Scientist: The target is a histidine phosphatase family protein from the Terrabacteria group: MAPRLEGCAASPPAQLDVSRLYLIRHAHAGDRLKWSGPDDARPLSEKGWRQARALVPLLAGEAFGAIASSPSLRCVQSVEPLATARHLAVEQDSRLLEGHDPDDTFAWLDARLTSESLVACTHGDIVPAVLELAAQAGAGLPEERRWPKGSTWVLERGERGWLRGQFLATPS

The starting design is a 74-residue minibinder: NADEELDMLSLARHRFSHKYKAYLGEKSPFYPLYKKAKDLLQSLLKKGMKEETKKEFEETFKELIERVEKEAGQ

Structure prediction before any mutation:
């Protein structure tokens, strides 16, 4: 006697995967000119920590499988509360460093997004360059763009390329 | 403010580098000037907006643009 089959009669259709990049400029940090240590060790300010903690509720409804960050302490710290809340490690990568070639950064992000949504925390020179490269690669982006410290952009990549991006928020 | 200005300088250098990528390889006659401009911008990003370094970057970058655009016929 064959087993009885109940419920849906057909396999679900293949789903188109849309991966999302949550592109974050590190939160507020201390004044470079007043910092006496190595620049990559310059930490978040008190305001910066408030911004970092605010990422948790901001992204609570968002899905991603990994958190990447520039090795600079201010970037790592900006995503530490999120990483703790989501039980993910902060993956440090030098391609997110301030001053890195943004074509190389973009190519790396593009490759990562083919199979997973990603949070990437980086710097004020990299964020606008990645936005520009995504637009040149076909993403629908606002004509006027801003990227204050602590801000998050959401960019969407489908199977055939970049689709769109929008400014999500800057925690105050 | 200084952060916004650094962001715009970085974007300007990126747009130039992307547009003229074929002229800026290590064997290009423009490479020494390109590398100098890159290093000056990196100093501004790491050490903040120092006016002497900013002025030198702007002068170096302007010279680079003029030379590459002349070669490219633009």
């Amino acid at each position: 006697m064959a087993p009885r089959l109940e419920g849906c009669a057909a396999s679900p259709p293949a789903q188109l995967d849309v991966s999302r990049l949550y592109l974050i400029r590190h939160a507020h940090a201390g004044d470079r000119l007043k910092w006496s240590g190595p620049d990559d060790a310059r930490p978040l300010s008190e305001k910066g920590w408030r911004q970092a903690r605010a990422l948790v509720p901001l992204l609570a409804g968002e899905a991603f499988g990994a958190i990447a960050s520039s090795p600079s302490l201010r970037c790592v710290q900006s995503v530490e509360p999120l990483a703790t809340a989501r039980h993910l490690a902060v993956e440090q990568d030098s391609r997110l460093l301030e001053g890195h070639d943004p074509d190389d950064t973009f190519a790396w992000l593009d490759a990562r997004l083919t199979s997973e949504s990603l949070v990437a925390c980086t710097h004020g020179d990299i964020v606008p360059a990645v936005l520009e490269l995504a637009a040149q690669a076909g993403a629908g982006l606002p004509e006027e763009r801003r990227w204050p410290k602590g801000s998050t952009w959401v960019l969407e990549r489908g199977e055939r390329g970049w689709l769109r991006g929008q400014f999500l928020a800057t925690p105050s | 403010n200084a952060d916004e200005e650094l962001d715009m300088l970085s974007l300007a250098r990126h747009r130039f580098s992307h547009k003229y990528k074929a002229y800026l390889g290590e064997k290009s006659p423009f490479y020494p000037l390109y590398k100098k401009a890159k290093d000056l911008l990196q100093s501004l990003l790491k050490k903040g907006m120092k006016e002497e370094t900013k002025k030198e970057f702007e002068e170096t970058f302007k010279e680079l643009i003029e030379r590459v655009e002349k070669e490219a016929g633009q």

Where do they meet?

Colleague: Every structure and outcome here is a prediction from a modeled complex, not a measurement. The site is largely helical, with a charged region around target R25, R32, E98, D125 and K149, and a more nonpolar stretch at P102, P128, A129 and L133. The binder's first helix supplies most contacts, joined by L45 from its second.

Scientist: What does the first step, M8Y+H18N, do?

Colleague: It brings a large predicted loss. In the starting binder, M8 rests against target W147 and H18 hydrogen-bonds to target Q136. The variant has no reliable placement, so its contacts cannot be read, and neither swap can be blamed alone.

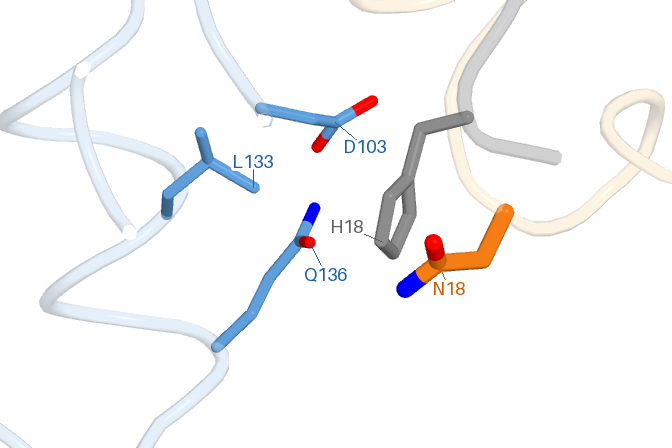
H18N overlaid on the earlier pose near target D103, L133 and Q136, with the old side chain gray, the new one orange and target residues blue. Only one of the repeated predictions is pictured each time, with dashes for its possible hydrogen bonds; the discussion ignores those that don't recur across predictions.

Scientist: And L45V?

Colleague: It underperforms the starting design in silico. Binder L45 touches target E98 and D125 and makes a backbone hydrogen bond to R32. The variant's pose is uncertain, but valine, shorter and less suited to a helix, may support those contacts poorly.

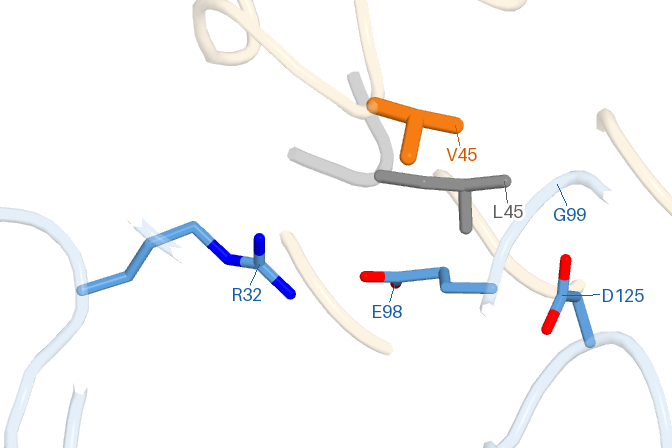
L45V beside target R32, E98, G99 and D125.

Scientist: How about D3E+H18R?

Colleague: The pair is expected to reduce affinity. It lengthens both binder D3, which forms a salt bridge with target K149, and H18, the partner of target Q136. Either could disturb the fit, but no dependable pose emerges. The starting design stays.

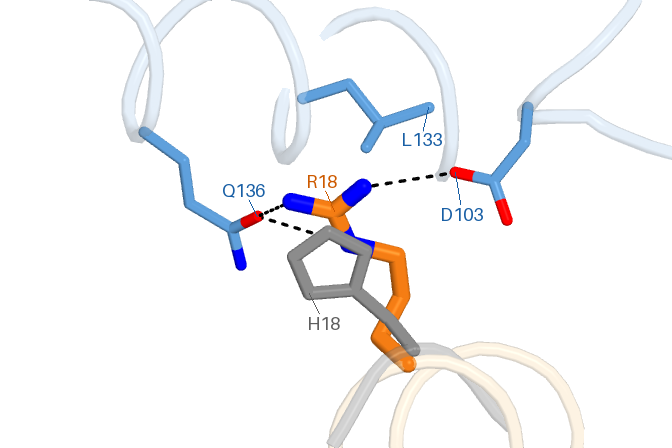
H18R near target D103, L133 and Q136.

Scientist: What happens with K46F?

Colleague: It is strongly favored by the calculation and becomes the best design so far. On the second helix, lysine only grazes target R32, D39 and E98, and phenylalanine only grazes the last two, which explains little. Elsewhere, binder A2 meets target L33, L6 meets R32, and D3 gains a salt bridge to R32, while D7 and M8 leave target W147. The benefit may come from this reseating of the first helix.

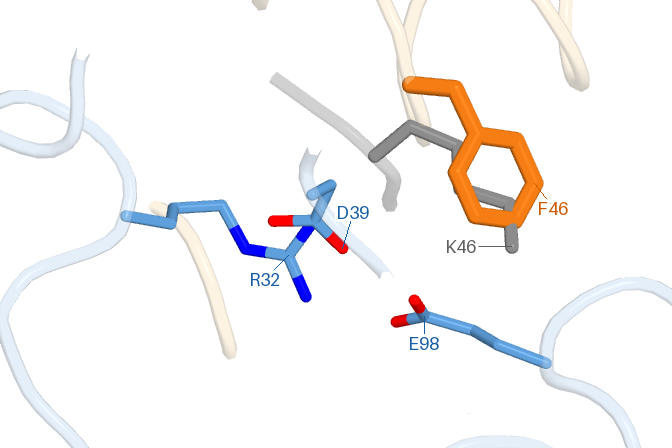
K46F with target R32, D39 and E98.

Scientist: Building on that, what about L6A+F46L?

Colleague: That is a large predicted loss. Alanine gives up binder L6's contact with target R32, and A2 loses target L33. Binder L46 does touch target E98, and M8 returns to W147. This suggests a partial undoing of the reseating, though the swaps' effects cannot be separated.

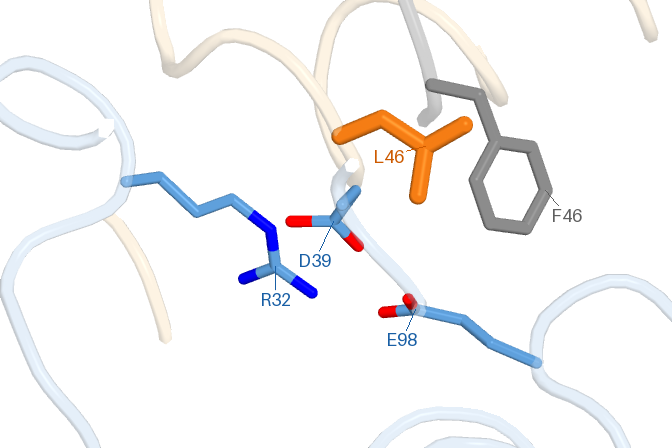
F46L with target R32, D39 and E98.

Scientist: How does L11I fare?

Colleague: It underperforms badly in silico. Binder L11 lies against target P128 and A129, whereas isoleucine keeps only P128. Binder D7 also loses a hydrogen bond to the target D125 backbone, and H14 loses target L133. Branching closer to the backbone apparently fits this surface less well.

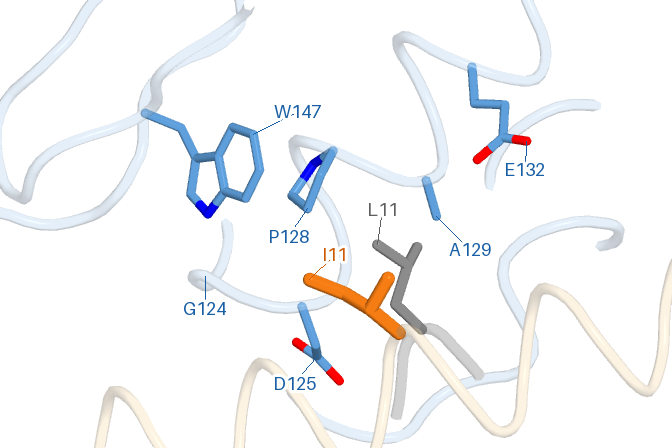
L11I among target G124, D125, P128, A129, E132 and W147.

Scientist: And D7I?

Colleague: It is expected to reduce affinity sharply. Binder D7 forms a salt bridge with target R25, touches G124 and hydrogen-bonds to the D125 backbone. The variant cannot be placed reliably, but isoleucine offers neither polar interaction, which probably outweighs any relief from repulsion by nearby target E98.

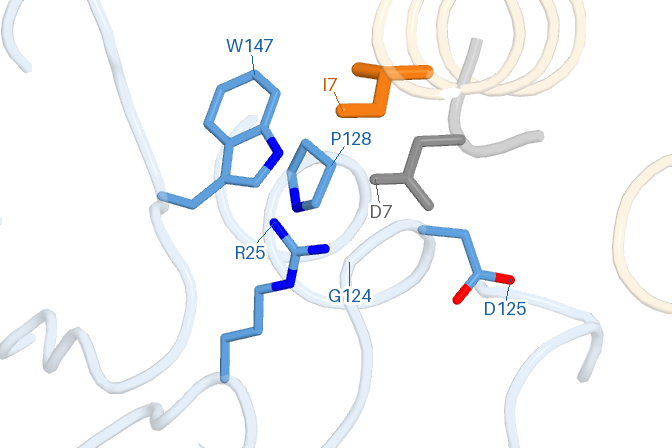
D7I near target R25, G124, D125, P128 and W147.

Scientist: What does D3S do?

Colleague: The calculation strongly disfavors it. In the best design so far, binder D3 pairs with target R32 and K149. Serine is polar but uncharged, so the missing charge is a plausible cause, although the new pose is unresolved.

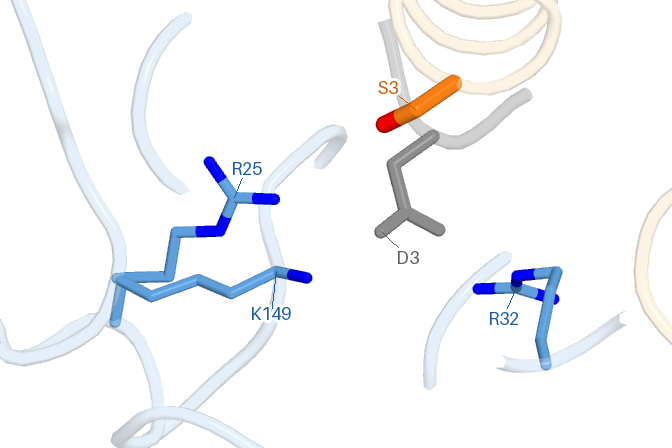
D3S overlaid on the earlier pose near target R25, R32 and K149.

Scientist: And D3F?

Colleague: It gives a large predicted loss, with no trustworthy pose. An aromatic ring can lie against arginine or lysine, but here it seems a poor substitute for aspartate's salt bridges to target R32 and K149.

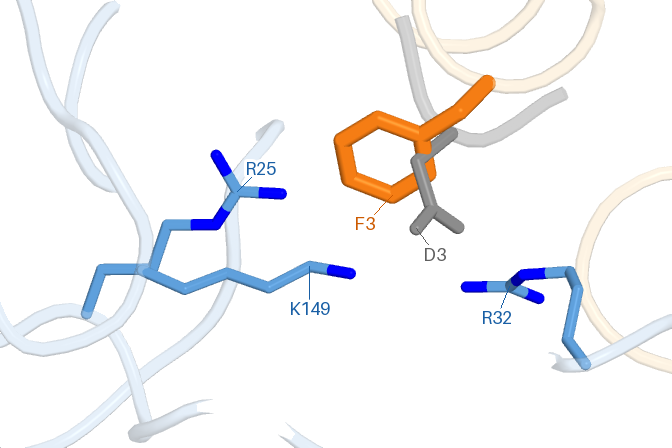
D3F overlaid on the earlier pose near target R25, R32 and K149.

Scientist: What about L11A?

Colleague: Affinity is expected to drop steeply. The binding arrangement is uncertain, but alanine probably cannot cover target P128 and A129 as leucine does. Together with L11I, this suggests that both size and shape matter.

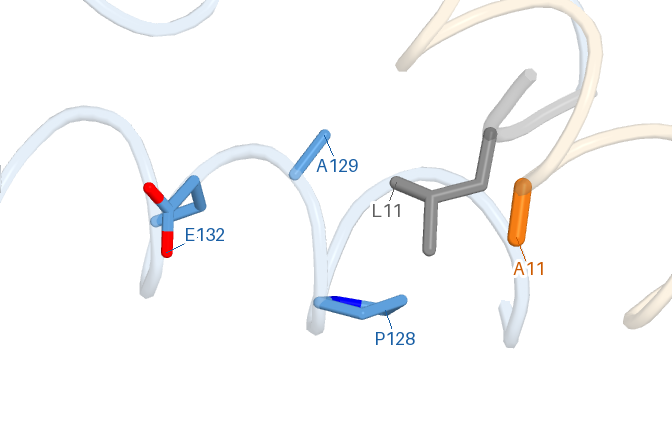
L11A facing target P128, A129 and E132.

Scientist: How does D3Y compare?

Colleague: It underperforms by a wide margin in silico and finds no convincing placement. Tyrosine's hydroxyl can hydrogen-bond, but supplies no negative charge for target R32 and K149. Serine, phenylalanine and tyrosine all point toward keeping the acid, and even glutamate lost ground, though only alongside H18R.

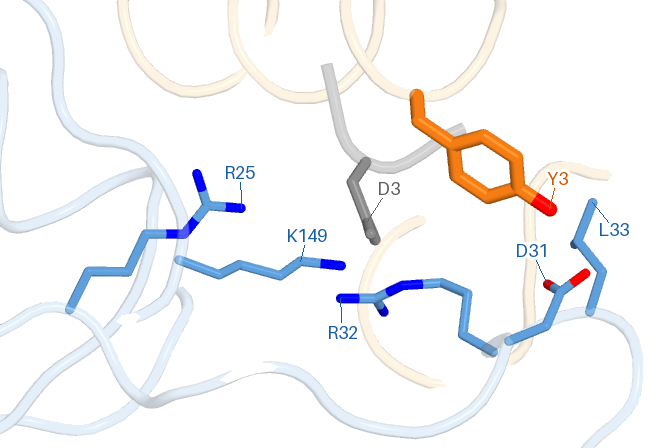
D3Y overlaid on the earlier pose near target R25, D31, R32, L33 and K149.

Scientist: And K21N?

Colleague: It is heavily disfavored by the calculation. Binder K21, farther along the first helix, forms a salt bridge with target D103. Shorter, neutral asparagine cannot replace that pairing, a likely cause, though the variant's pose is in doubt.

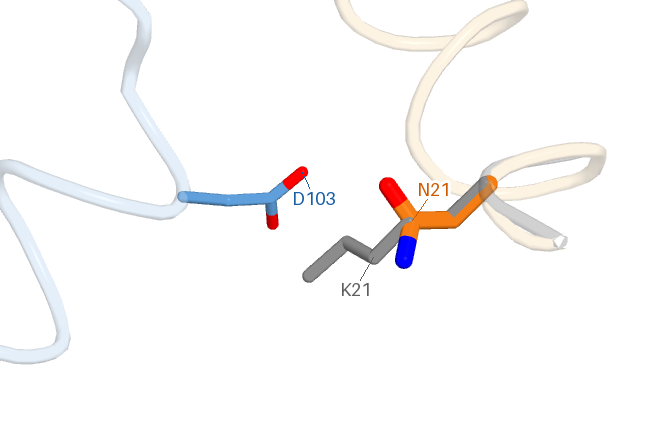
K21N overlaid on the earlier pose near target D103.

Scientist: What comes of M8Q?

Colleague: A predicted gain, so the best design so far now carries K46F+M8Q. Binder M8 has lost its steady target contact by this stage, and glutamine makes none either, so contacts do not explain the result. A polar side chain may simply suit an exposed position.

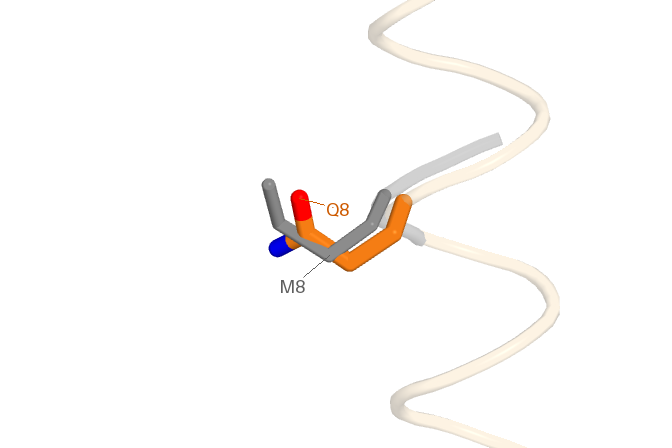
M8Q, with no target residue close enough to be drawn.

Scientist: What about H14W+A22S?

Colleague: The pair is expected to enhance affinity, and both swaps are kept. Binder H14 touches target P102, A129 and L133. Tryptophan retains these, reaches E132 and hydrogen-bonds to D103, as suits a broad ring system with an NH group. Binder position 22 has no lasting contact before or after.

Elsewhere, binder D3 and E4 gain salt bridges to target R42 and R25, respectively, while H18 stops nestling against target D103 and L133, and D7 loses its bond to the D125 backbone. Tryptophan is the likelier contributor, but no step isolates it.

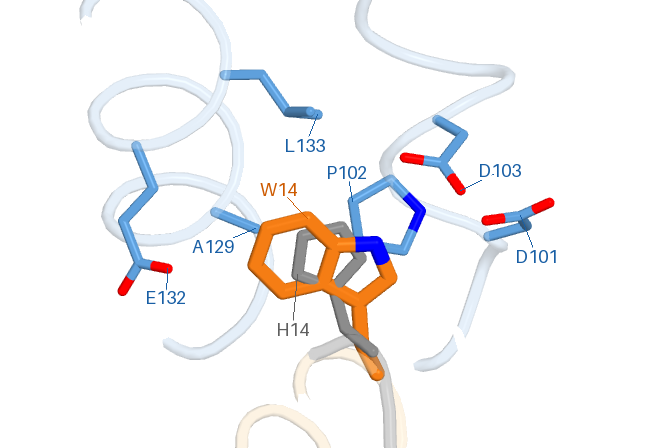
H14W among target D101, P102, D103, A129, E132 and L133.

Scientist: How does L6W do on that background?

Colleague: It underperforms in silico. Binder L6 rests against target R32, while tryptophan lies against E98, G99 and D125 instead. Binder D7 loses a hydrogen bond to the target G124 backbone, and M49 loses target L33. Leaving R32 may be costly, which would also fit the earlier variant containing L6A.

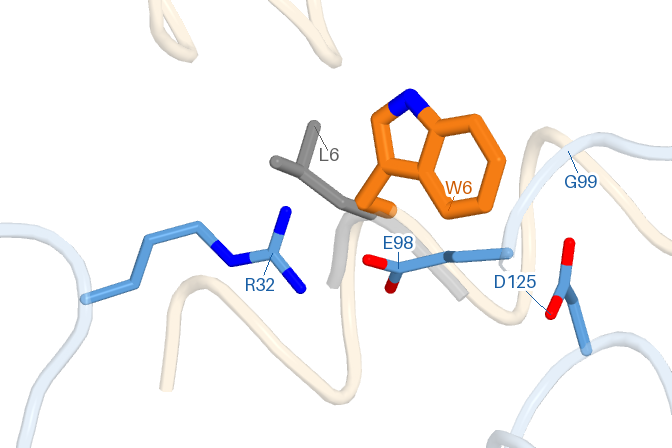
L6W near target R32, E98, G99 and D125.

Scientist: And S10R?

Colleague: That is a large predicted loss. Binder S10 touches and hydrogen-bonds to target D125. Arginine forms salt bridges with target E98 and D125, but binder A2 and L6 lose target R32, and D7 loses its bond to the G124 backbone. The long side chain seems to satisfy nearby charges at the expense of the helix's overall fit.

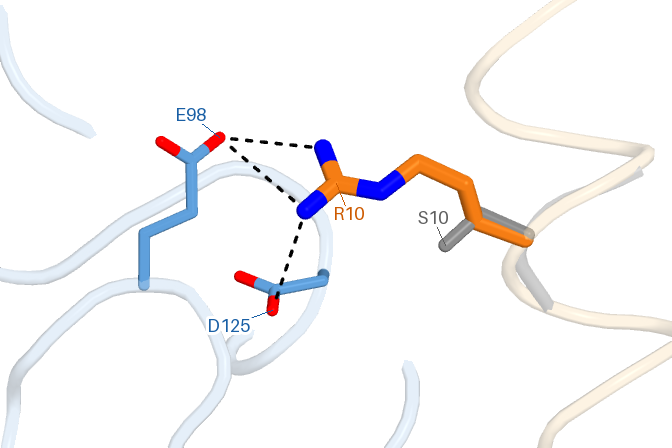
S10R beside target E98 and D125, with the old binder overlaid on the new pose.

Scientist: Which design comes out best overall?

Colleague: The one carrying M8Q+H14W+A22S+K46F. It far outperforms the start in silico, and its interface is modeled with confidence: NADEELDQLSLARWRFSHKYKSYLGEKSPFYPLYKKAKDLLQSLLFKGMKEETKKEFEETFKELIERVEKEAGQ

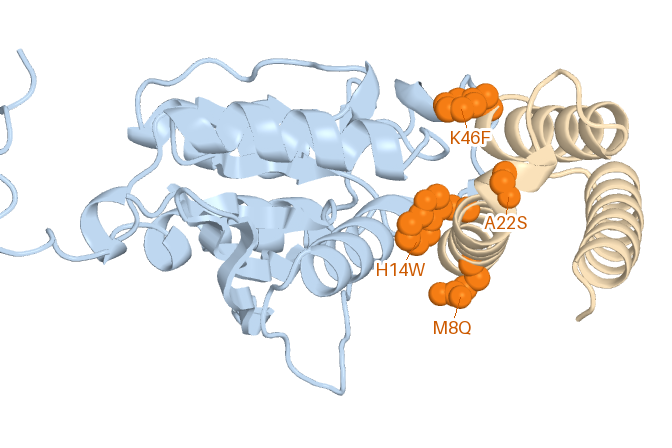
The whole final complex, with the target pale blue, the binder pale orange and side chains that differ from the start as orange spheres.

Scientist: So what does this target want from a binder?

Colleague: The predictions favor a first helix with an acidic beginning: binder D3 facing target R32, R42 and K149, and D7 facing R25. Next to these, they favor leucine at 6 against target R32, a small hydrogen-bonding serine at 10 against D125, and leucine at 11 over P128 and A129. Tryptophan at 14 appears to suit the patch around target P102 and L133, though it arrived with A22S. Binder E4, R15 and H18 add polar contacts that were never tested singly.

The calculation also prefers leucine at binder position 45, phenylalanine at 46, glutamine at 8 and lysine at 21, even though only L45 among these holds a steady target contact in the final model. It disfavors neutralizing binder D3, D7 or K21, shortening or reshaping L11 or L45, and adding bulk at 6 or 10, where new contacts come at the cost of existing ones.